Client: What is the target?

Consultant: It is an excisionase-family DNA-binding protein from Ruminococcus, possibly just one domain of it. The site combines a helical patch with nearby strands and a loop.

Client: The target sequence is: MKPTNDYRPLMLPINATAERSGLSAYIIRKWSLDGTIKAIRAGNKIYVNNDSLDEYLNCTSLYTDTEQAVKPISAKLT

The starting design, an 88-residue minibinder, is: SSEEILKMHRYELRISKENIRDKLRQNPNASPARRRAAEEAIARIERESRRFLAAVQAAPQDAERSLQRALNAFERIYDEFEEAFAAN

In silico complex, binder last:
Amino acid sequence: MKPTNDYRPLMLPINATAERSGLSAYIIRKWSLDGTIKAIRAGNKIYVNNDSLDEYLNCTSLYTDTEQAVKPISAKLT
Amino acid sequence: SSEEILKMHRYELRISKENIRDKLRQNPNASPARRRAAEEAIARIERESRRFLAAVQAAPQDAERSLQRALNAFERIYDEFEEAFAAN
Repeated sequence: MKPTNDYRPLMLPINATAERSGLSAYIIRKWSLDGTIKAIRAGNKIYVNNDSLDEYLNCTSLYTDTEQAVKPISAKLT
Repeated sequence: SSEEILKMHRYELRISKENIRDKLRQNPNASPARRRAAEEAIARIERESRRFLAAVQAAPQDAERSLQRALNAFERIYDEFEEAFAAN
């Protein structure tokens, strides 16, 4: 984890963020566009706040910290 | 999913073209050379969009890779447009 005494966020383009995180460029872009992680567009290129990404990943799990989470089924209709 | 990939493509296509048009709006006295650079960049983006759509139709299992190539091309085309715009 990066030391926290530096105020400047780590801003990287989508492809560099994907390489750094091991996640697909597709999911990084999706999260940037839907606001899940902080990002800006400069020119036509998206730059991702990687501190925001790291925070999101540290606070998020597939089924949180229970042994097995039950998906909410009642909200879905086919 | 293919639906999400197509939606993201449509959004990025629209934004890429709008960013070029916004550059012209911010420069209402743009030279003919600047206007031609903008028209050419939009045409290149539309060609890359058609290439993407054809690639997805031909090989849907590769749609995510095809999307990445198209969006990288939109970024590259915009950068080249900005250089051409600044030079004129």

How do they meet?

Consultant: Binder helices 1 and 3 face the target's N15, A25, Y26, R29, K30 and L33 in helices, R41, K45 and I46 in strands, and G43 and N44 in the loop. All structures and outcomes here are computed predictions, plausible but unverified by measurement.

Client: What happens with the binder mutations E12I and E75D?

Consultant: They are predicted to bind far worse. Originally, E12 forms salt bridges with the target's R29 and R41, while E75 pairs with R29 and rests against K45. The variant has no reliable pose. Removing one acid and shortening another may leave those arginines poorly matched.

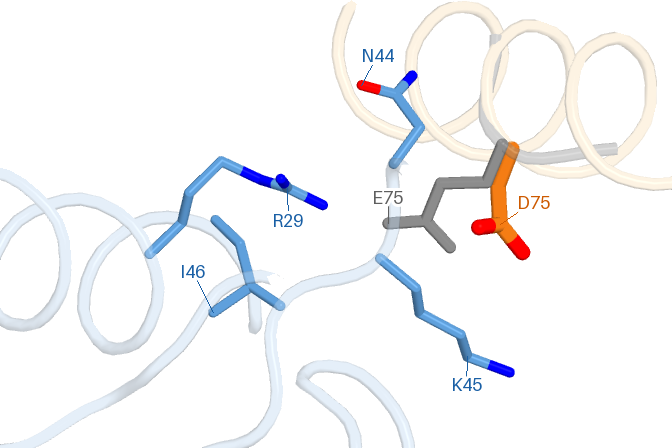
E75D overlaid on the earlier pose near target R29, N44, K45 and I46, with the old side chain gray, the new orange and target residues blue. Only one of the repeated predictions is pictured each time, with dashes for its possible hydrogen bonds; the text follows the consensus of the predictions, so the two can differ.

Client: And E4L with E64F?

Consultant: This pair scores far below the starting design. Binder E4 hydrogen-bonds to the target's Y26, and E64 lies against that ring. Both replacements are hydrophobic, and leucine cannot make the hydrogen bond, but without a trustworthy pose the cause stays uncertain.

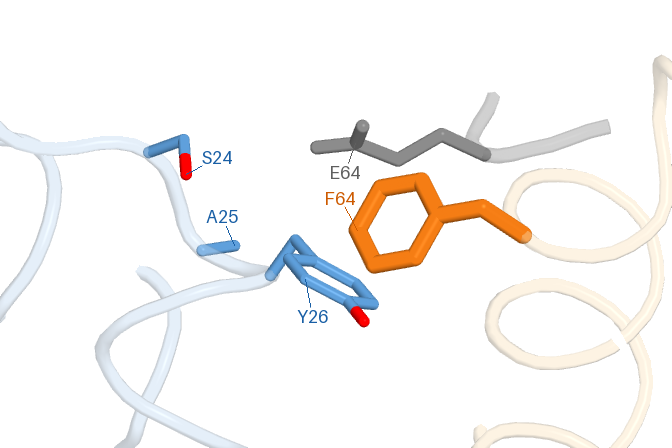
E64F beside target S24, A25 and Y26.

Client: How about N19D and E64L?

Consultant: They are predicted to weaken binding greatly. Binder N19 hydrogen-bonds to the target's N44; D19 bonds to its backbone and touches G43. L64 still meets Y26. Binder D79 gains a salt bridge to K45, but S16 loses N44, I5 loses Y26 and E75 leaves K45. These scattered losses may outweigh the gain.

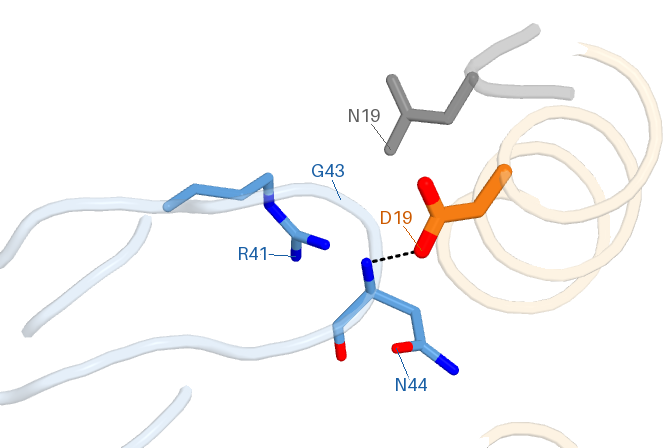
N19D near target R41, G43 and N44.

Client: What do I15V and Q68D do?

Consultant: They are predicted to bind better, and become the best design so far. V15 keeps isoleucine's packing against the target's R41. Q68 only grazes the target's N15 and A25, whereas D68 forms a salt bridge with R29. Binder E12 gives up R29, and E4 gains packing and a salt bridge with K30. The new charge pairs plausibly help, though neither mutation is tested alone.

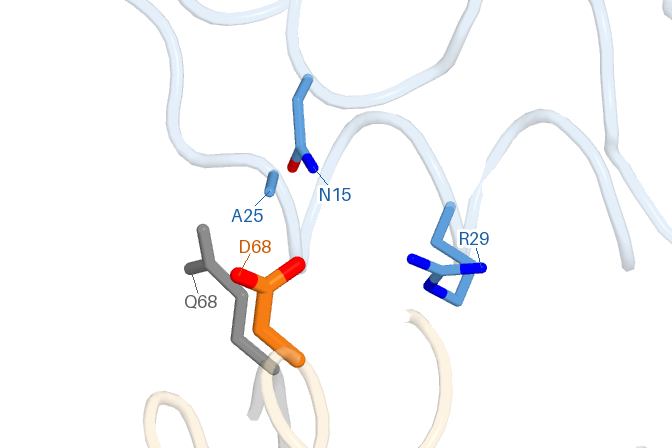
Q68D among target N15, A25 and R29.

Client: What does L67V do on top of that?

Consultant: It is predicted to strengthen binding and is carried forward. Valine, like leucine, sits against the target's Y26. Binder D68 gains a hydrogen bond to the Y26 backbone, while E4 loses its grip on K30. The shorter side chain may let helix 3 settle more favorably in this design.

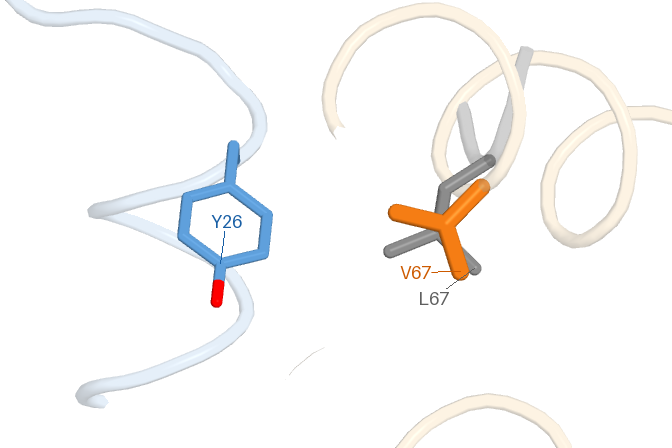
L67V against target Y26.

Client: What about E4R with I5V?

Consultant: They score about level with the best design so far, and are not kept. Binder position 4 only brushes the target's Y26 and K30 with either charge, and V5 preserves the packing on Y26. Such light contact may explain why the charge reversal is tolerated.

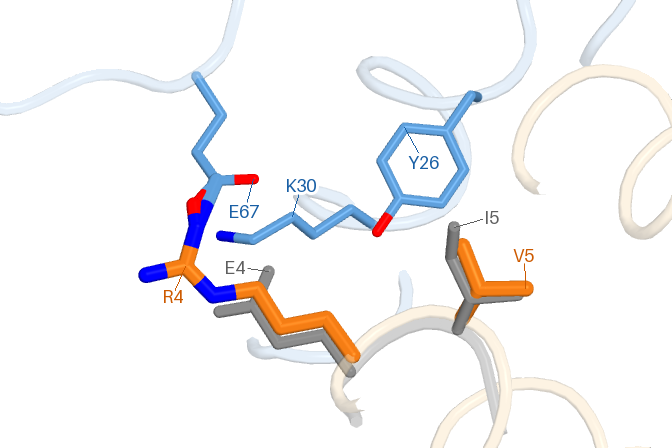
E4R and I5V near target Y26, K30 and E67.

Client: And V15T with L71M?

Consultant: Predicted binding is essentially unchanged, so neither is adopted. T15 still rests on the target's R41 and M71 on R29, although binder N72 loses a hydrogen bond to R29. Threonine resembles valine in shape, and flexible methionine can presumably cover the same surface as leucine.

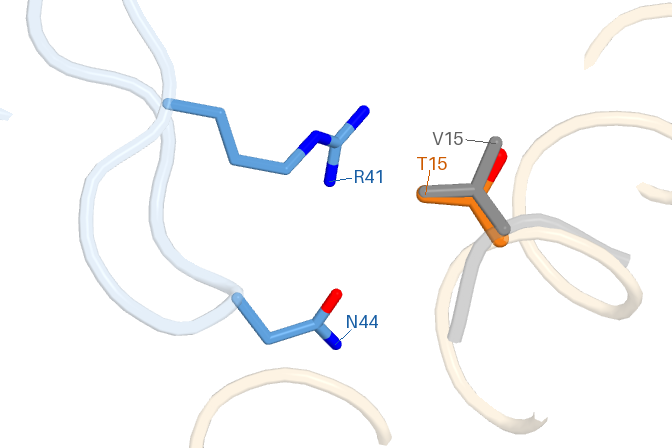
V15T beside target R41 and N44.

Client: How do I5A and M8W fare?

Consultant: They are predicted to bind much worse. A5 loses isoleucine's contact with the target's Y26. W8 touches Y26, R29, K30 and L33, as methionine does, but binder Y11 and E12 leave L33, and N72 loses R29. New hydrogen bonds from S1 and E4 to Y26, and an E4 salt bridge to K30, do not compensate. The bulky ring may displace its neighbors, or alanine may be too small.

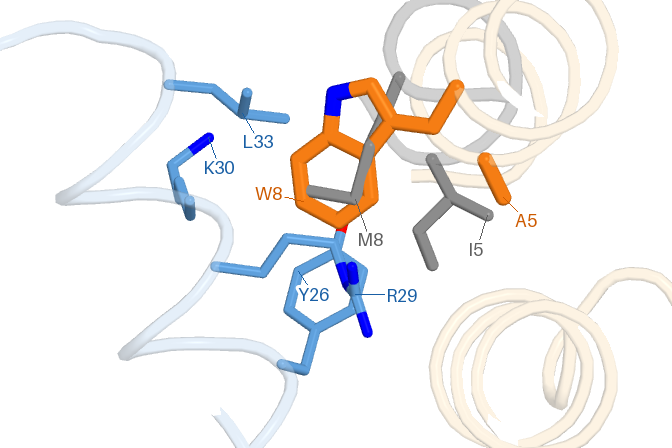
M8W and I5A by target Y26, R29, K30 and L33.

Client: What about E4D alone?

Consultant: It scores about the same as the best design so far and is left out. Both acids make only glancing contact with the target's Y26 and K30, so shortening probably costs little. Binder M8 slips off L33 without an evident penalty.

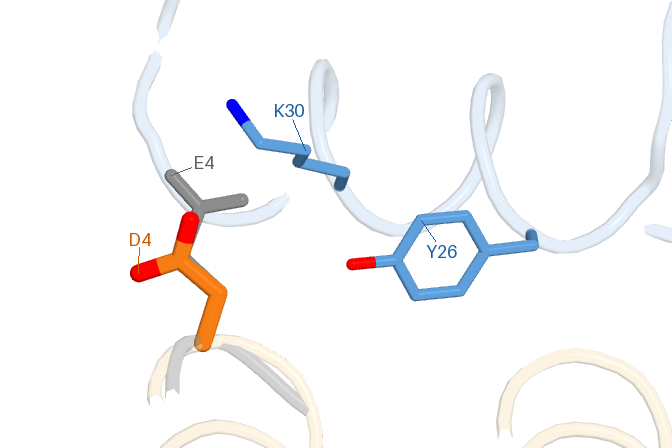
E4D near target Y26 and K30, with the old binder overlaid on the new pose.

Client: And E12Q with Y78N?

Consultant: The pair is predicted to weaken binding sharply. Binder E12 packs against the target's L33 and pairs with R41; neutral Q12 instead hydrogen-bonds to the N44 backbone. N78 keeps tyrosine's contact with N44 but not G43. Binder Y11 picks up R41 and N19 packs against N44, while S16 loses N44, N72 loses R29 and E75 leaves K45. Both the missing charge and the missing ring could matter.

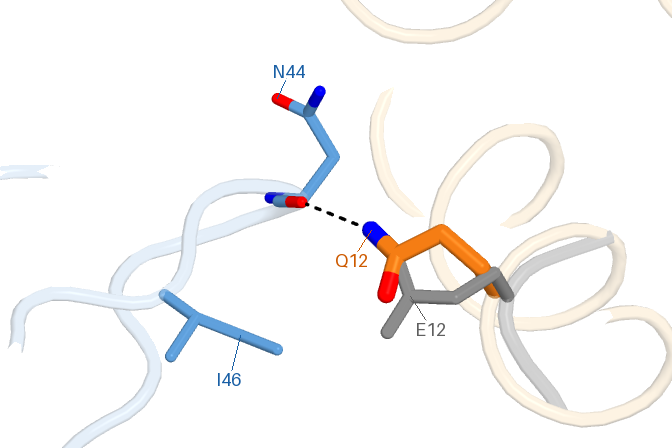
E12Q near target N44 and I46, with the old binder overlaid on the new pose.

Client: What follows from N19L and N72W?

Consultant: They score below the best design so far. L19 touches the target's N44 but cannot keep asparagine's hydrogen bond. W72 gives up hydrogen bonds to N15 and R29, and hardly reaches N15. The backbone of binder F74 gains a bond to N44, but D68 loses A25 and the Y26 backbone. Small polar side chains seem a better match here.

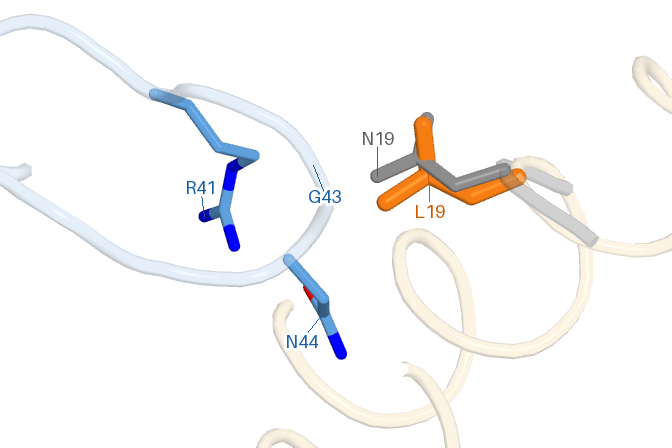
N19L by target R41, G43 and N44.

Client: How about E75D with Y78F?

Consultant: Predicted binding stays about level, and the pair is not kept. D75 trades the salt bridge with the target's R29 for a hydrogen bond to N44, still touching K45. F78 covers G43 and N44 like tyrosine, suggesting the hydroxyl is dispensable. This casts suspicion on E12I in the first round, although the surrounding design differs.

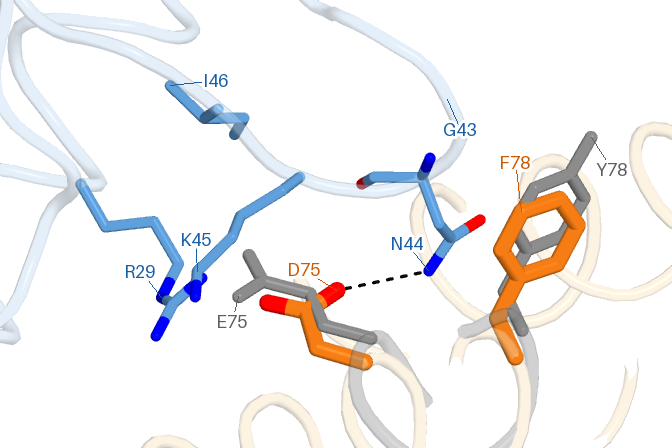
E75D and Y78F near target R29, G43, N44, K45 and I46.

Client: And E75K?

Consultant: It is predicted to bind far worse, and yields no dependable pose. Glutamate here pairs with the target's R29 and lies against K45. Lysine would put a positive charge beside both, so repulsion is a likely cause.

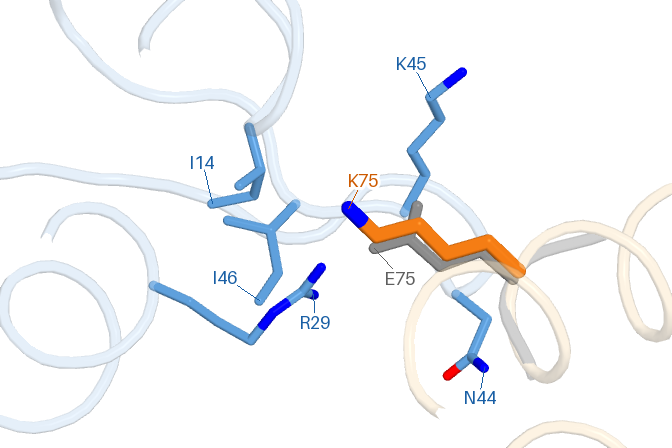
E75K overlaid on the earlier pose near target I14, R29, N44, K45 and I46.

Client: What do I5P and L71S do?

Consultant: They are predicted to strengthen binding, giving a new best design so far. P5 keeps the contact with the target's Y26, and S71 the contact with R29. Binder E4 now hydrogen-bonds to Y26 and regains packing and a salt bridge with K30, while N72 loses R29. Proline may reshape the start of helix 1, and serine may give the arginine room, but their contributions cannot be separated.

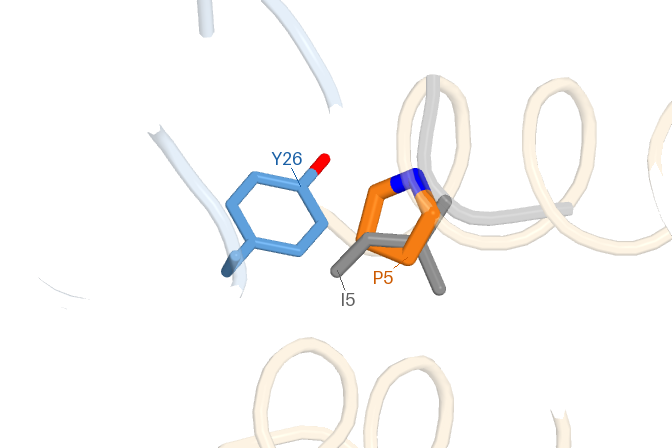
I5P against target Y26.

Client: What about F74Y with E75W?

Consultant: They score far below the new best design. Binder position 74 only skims the target's N44 with either ring. W75 still touches K45 but loses the R29 salt bridge, and binder Y78 leaves G43, while E12 gains packing on R29. Since D75 does without that bridge, tryptophan's bulk is a likelier problem, though Y74 may contribute.

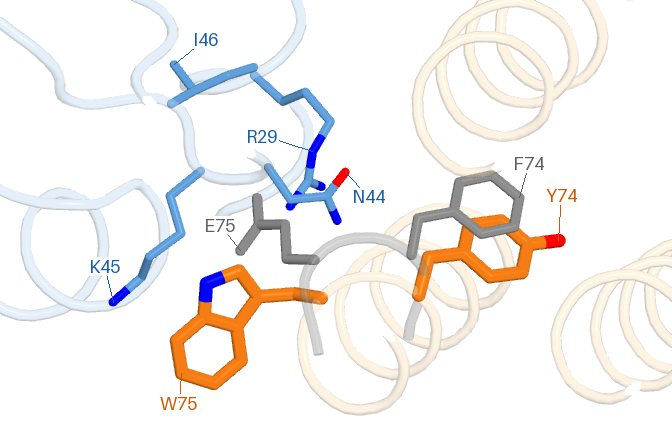
E75W and F74Y near target R29, N44, K45 and I46.

Client: And E75T?

Consultant: It makes little predicted difference and is not adopted. T75 loses the salt bridge with the target's R29, but hydrogen-bonds to N44, including its backbone, and stays against K45. Binder N72 loses its bond to N15. A small polar residue can apparently compensate by engaging the loop.

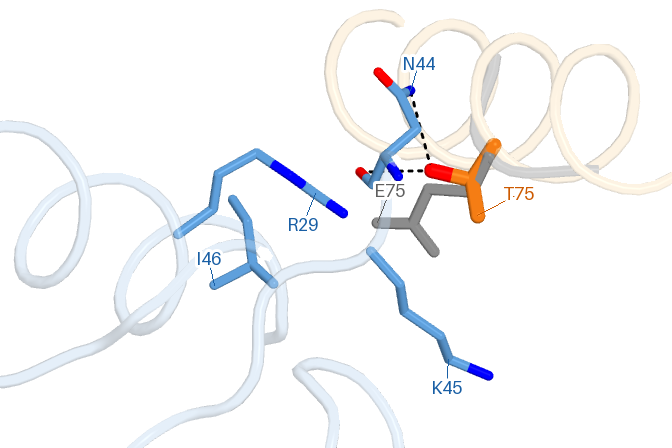
T75 replacing E75 among target R29, N44, K45 and I46.

Client: How does E12L fare?

Consultant: It is predicted to weaken binding severely, leaving no credible pose. Glutamate packs against the target's L33 and pairs with R41; leucine could offer packing but no charge. This isolated mutation, alongside the E12I and E12Q variants, suggests the acid is crucial.

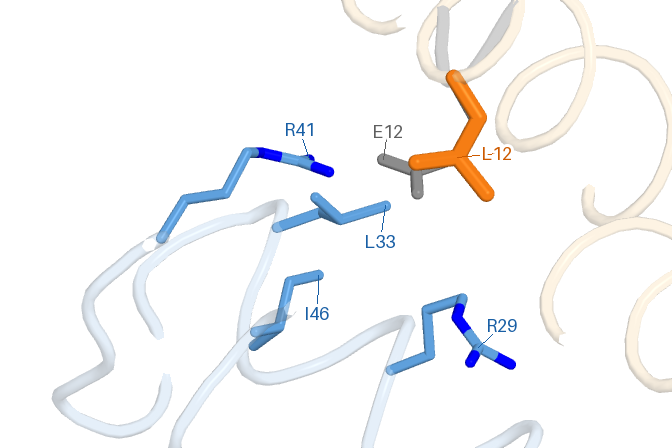
E12L overlaid on the earlier pose near target R29, L33, R41 and I46.

Client: What about E39S with V67L?

Consultant: They score roughly even with the best design so far, and are not kept. Binder position 39, in helix 2, has no lasting target contact either way. L67 lies against the target's Y26 as valine does, while E4 loses its hydrogen bond to Y26 and salt bridge to K30. Valine's earlier advantage may depend on its surroundings; the contacts do not settle this.

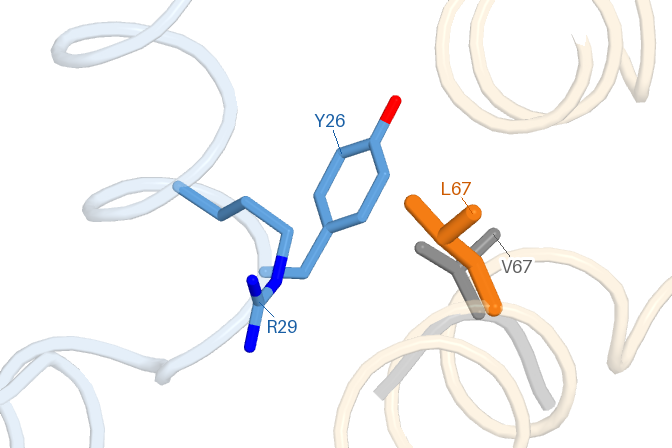
V67L beside target Y26 and R29.

Client: Which design is best overall?

Consultant: The one carrying I5P, I15V, L67V, Q68D and L71S. It is predicted to bind far better than the start, with a confidently modelled interface.

Its sequence is: SSEEPLKMHRYELRVSKENIRDKLRQNPNASPARRRAAEEAIARIERESRRFLAAVQAAPQDAERSVDRASNAFERIYDEFEEAFAAN

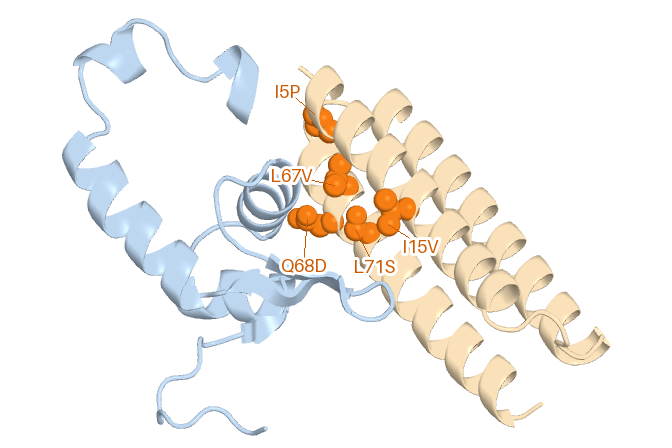
The final complex, with the target pale blue, the binder pale orange and side chains that differ from the start as orange spheres.

Client: What does this target want from a binder?

Consultant: The predictions favor acids facing its arginines: binder E12 for R41, and D68 for R29. Position 75 can pair with R29 as glutamate or reach N44 as aspartate or threonine. They favor modest side chains packed around the target's Y26 and R29, here P5, M8, E64, V67 and S71, with Y11 on L33 and valine or threonine at 15 on R41. The target's loop suits polar S16 and N19 and an aromatic ring at 78, while binder N72 offers a hydrogen bond to N15. Position 4 is forgiving when its contacts are light.

Above all, the predictions argue against removing the acid at 12 or placing lysine at 75. With less certainty, since these come from paired mutations, they also disfavor tryptophan at 8, 72 or 75, hydrophobic replacements at 64, and giving up asparagine at 19.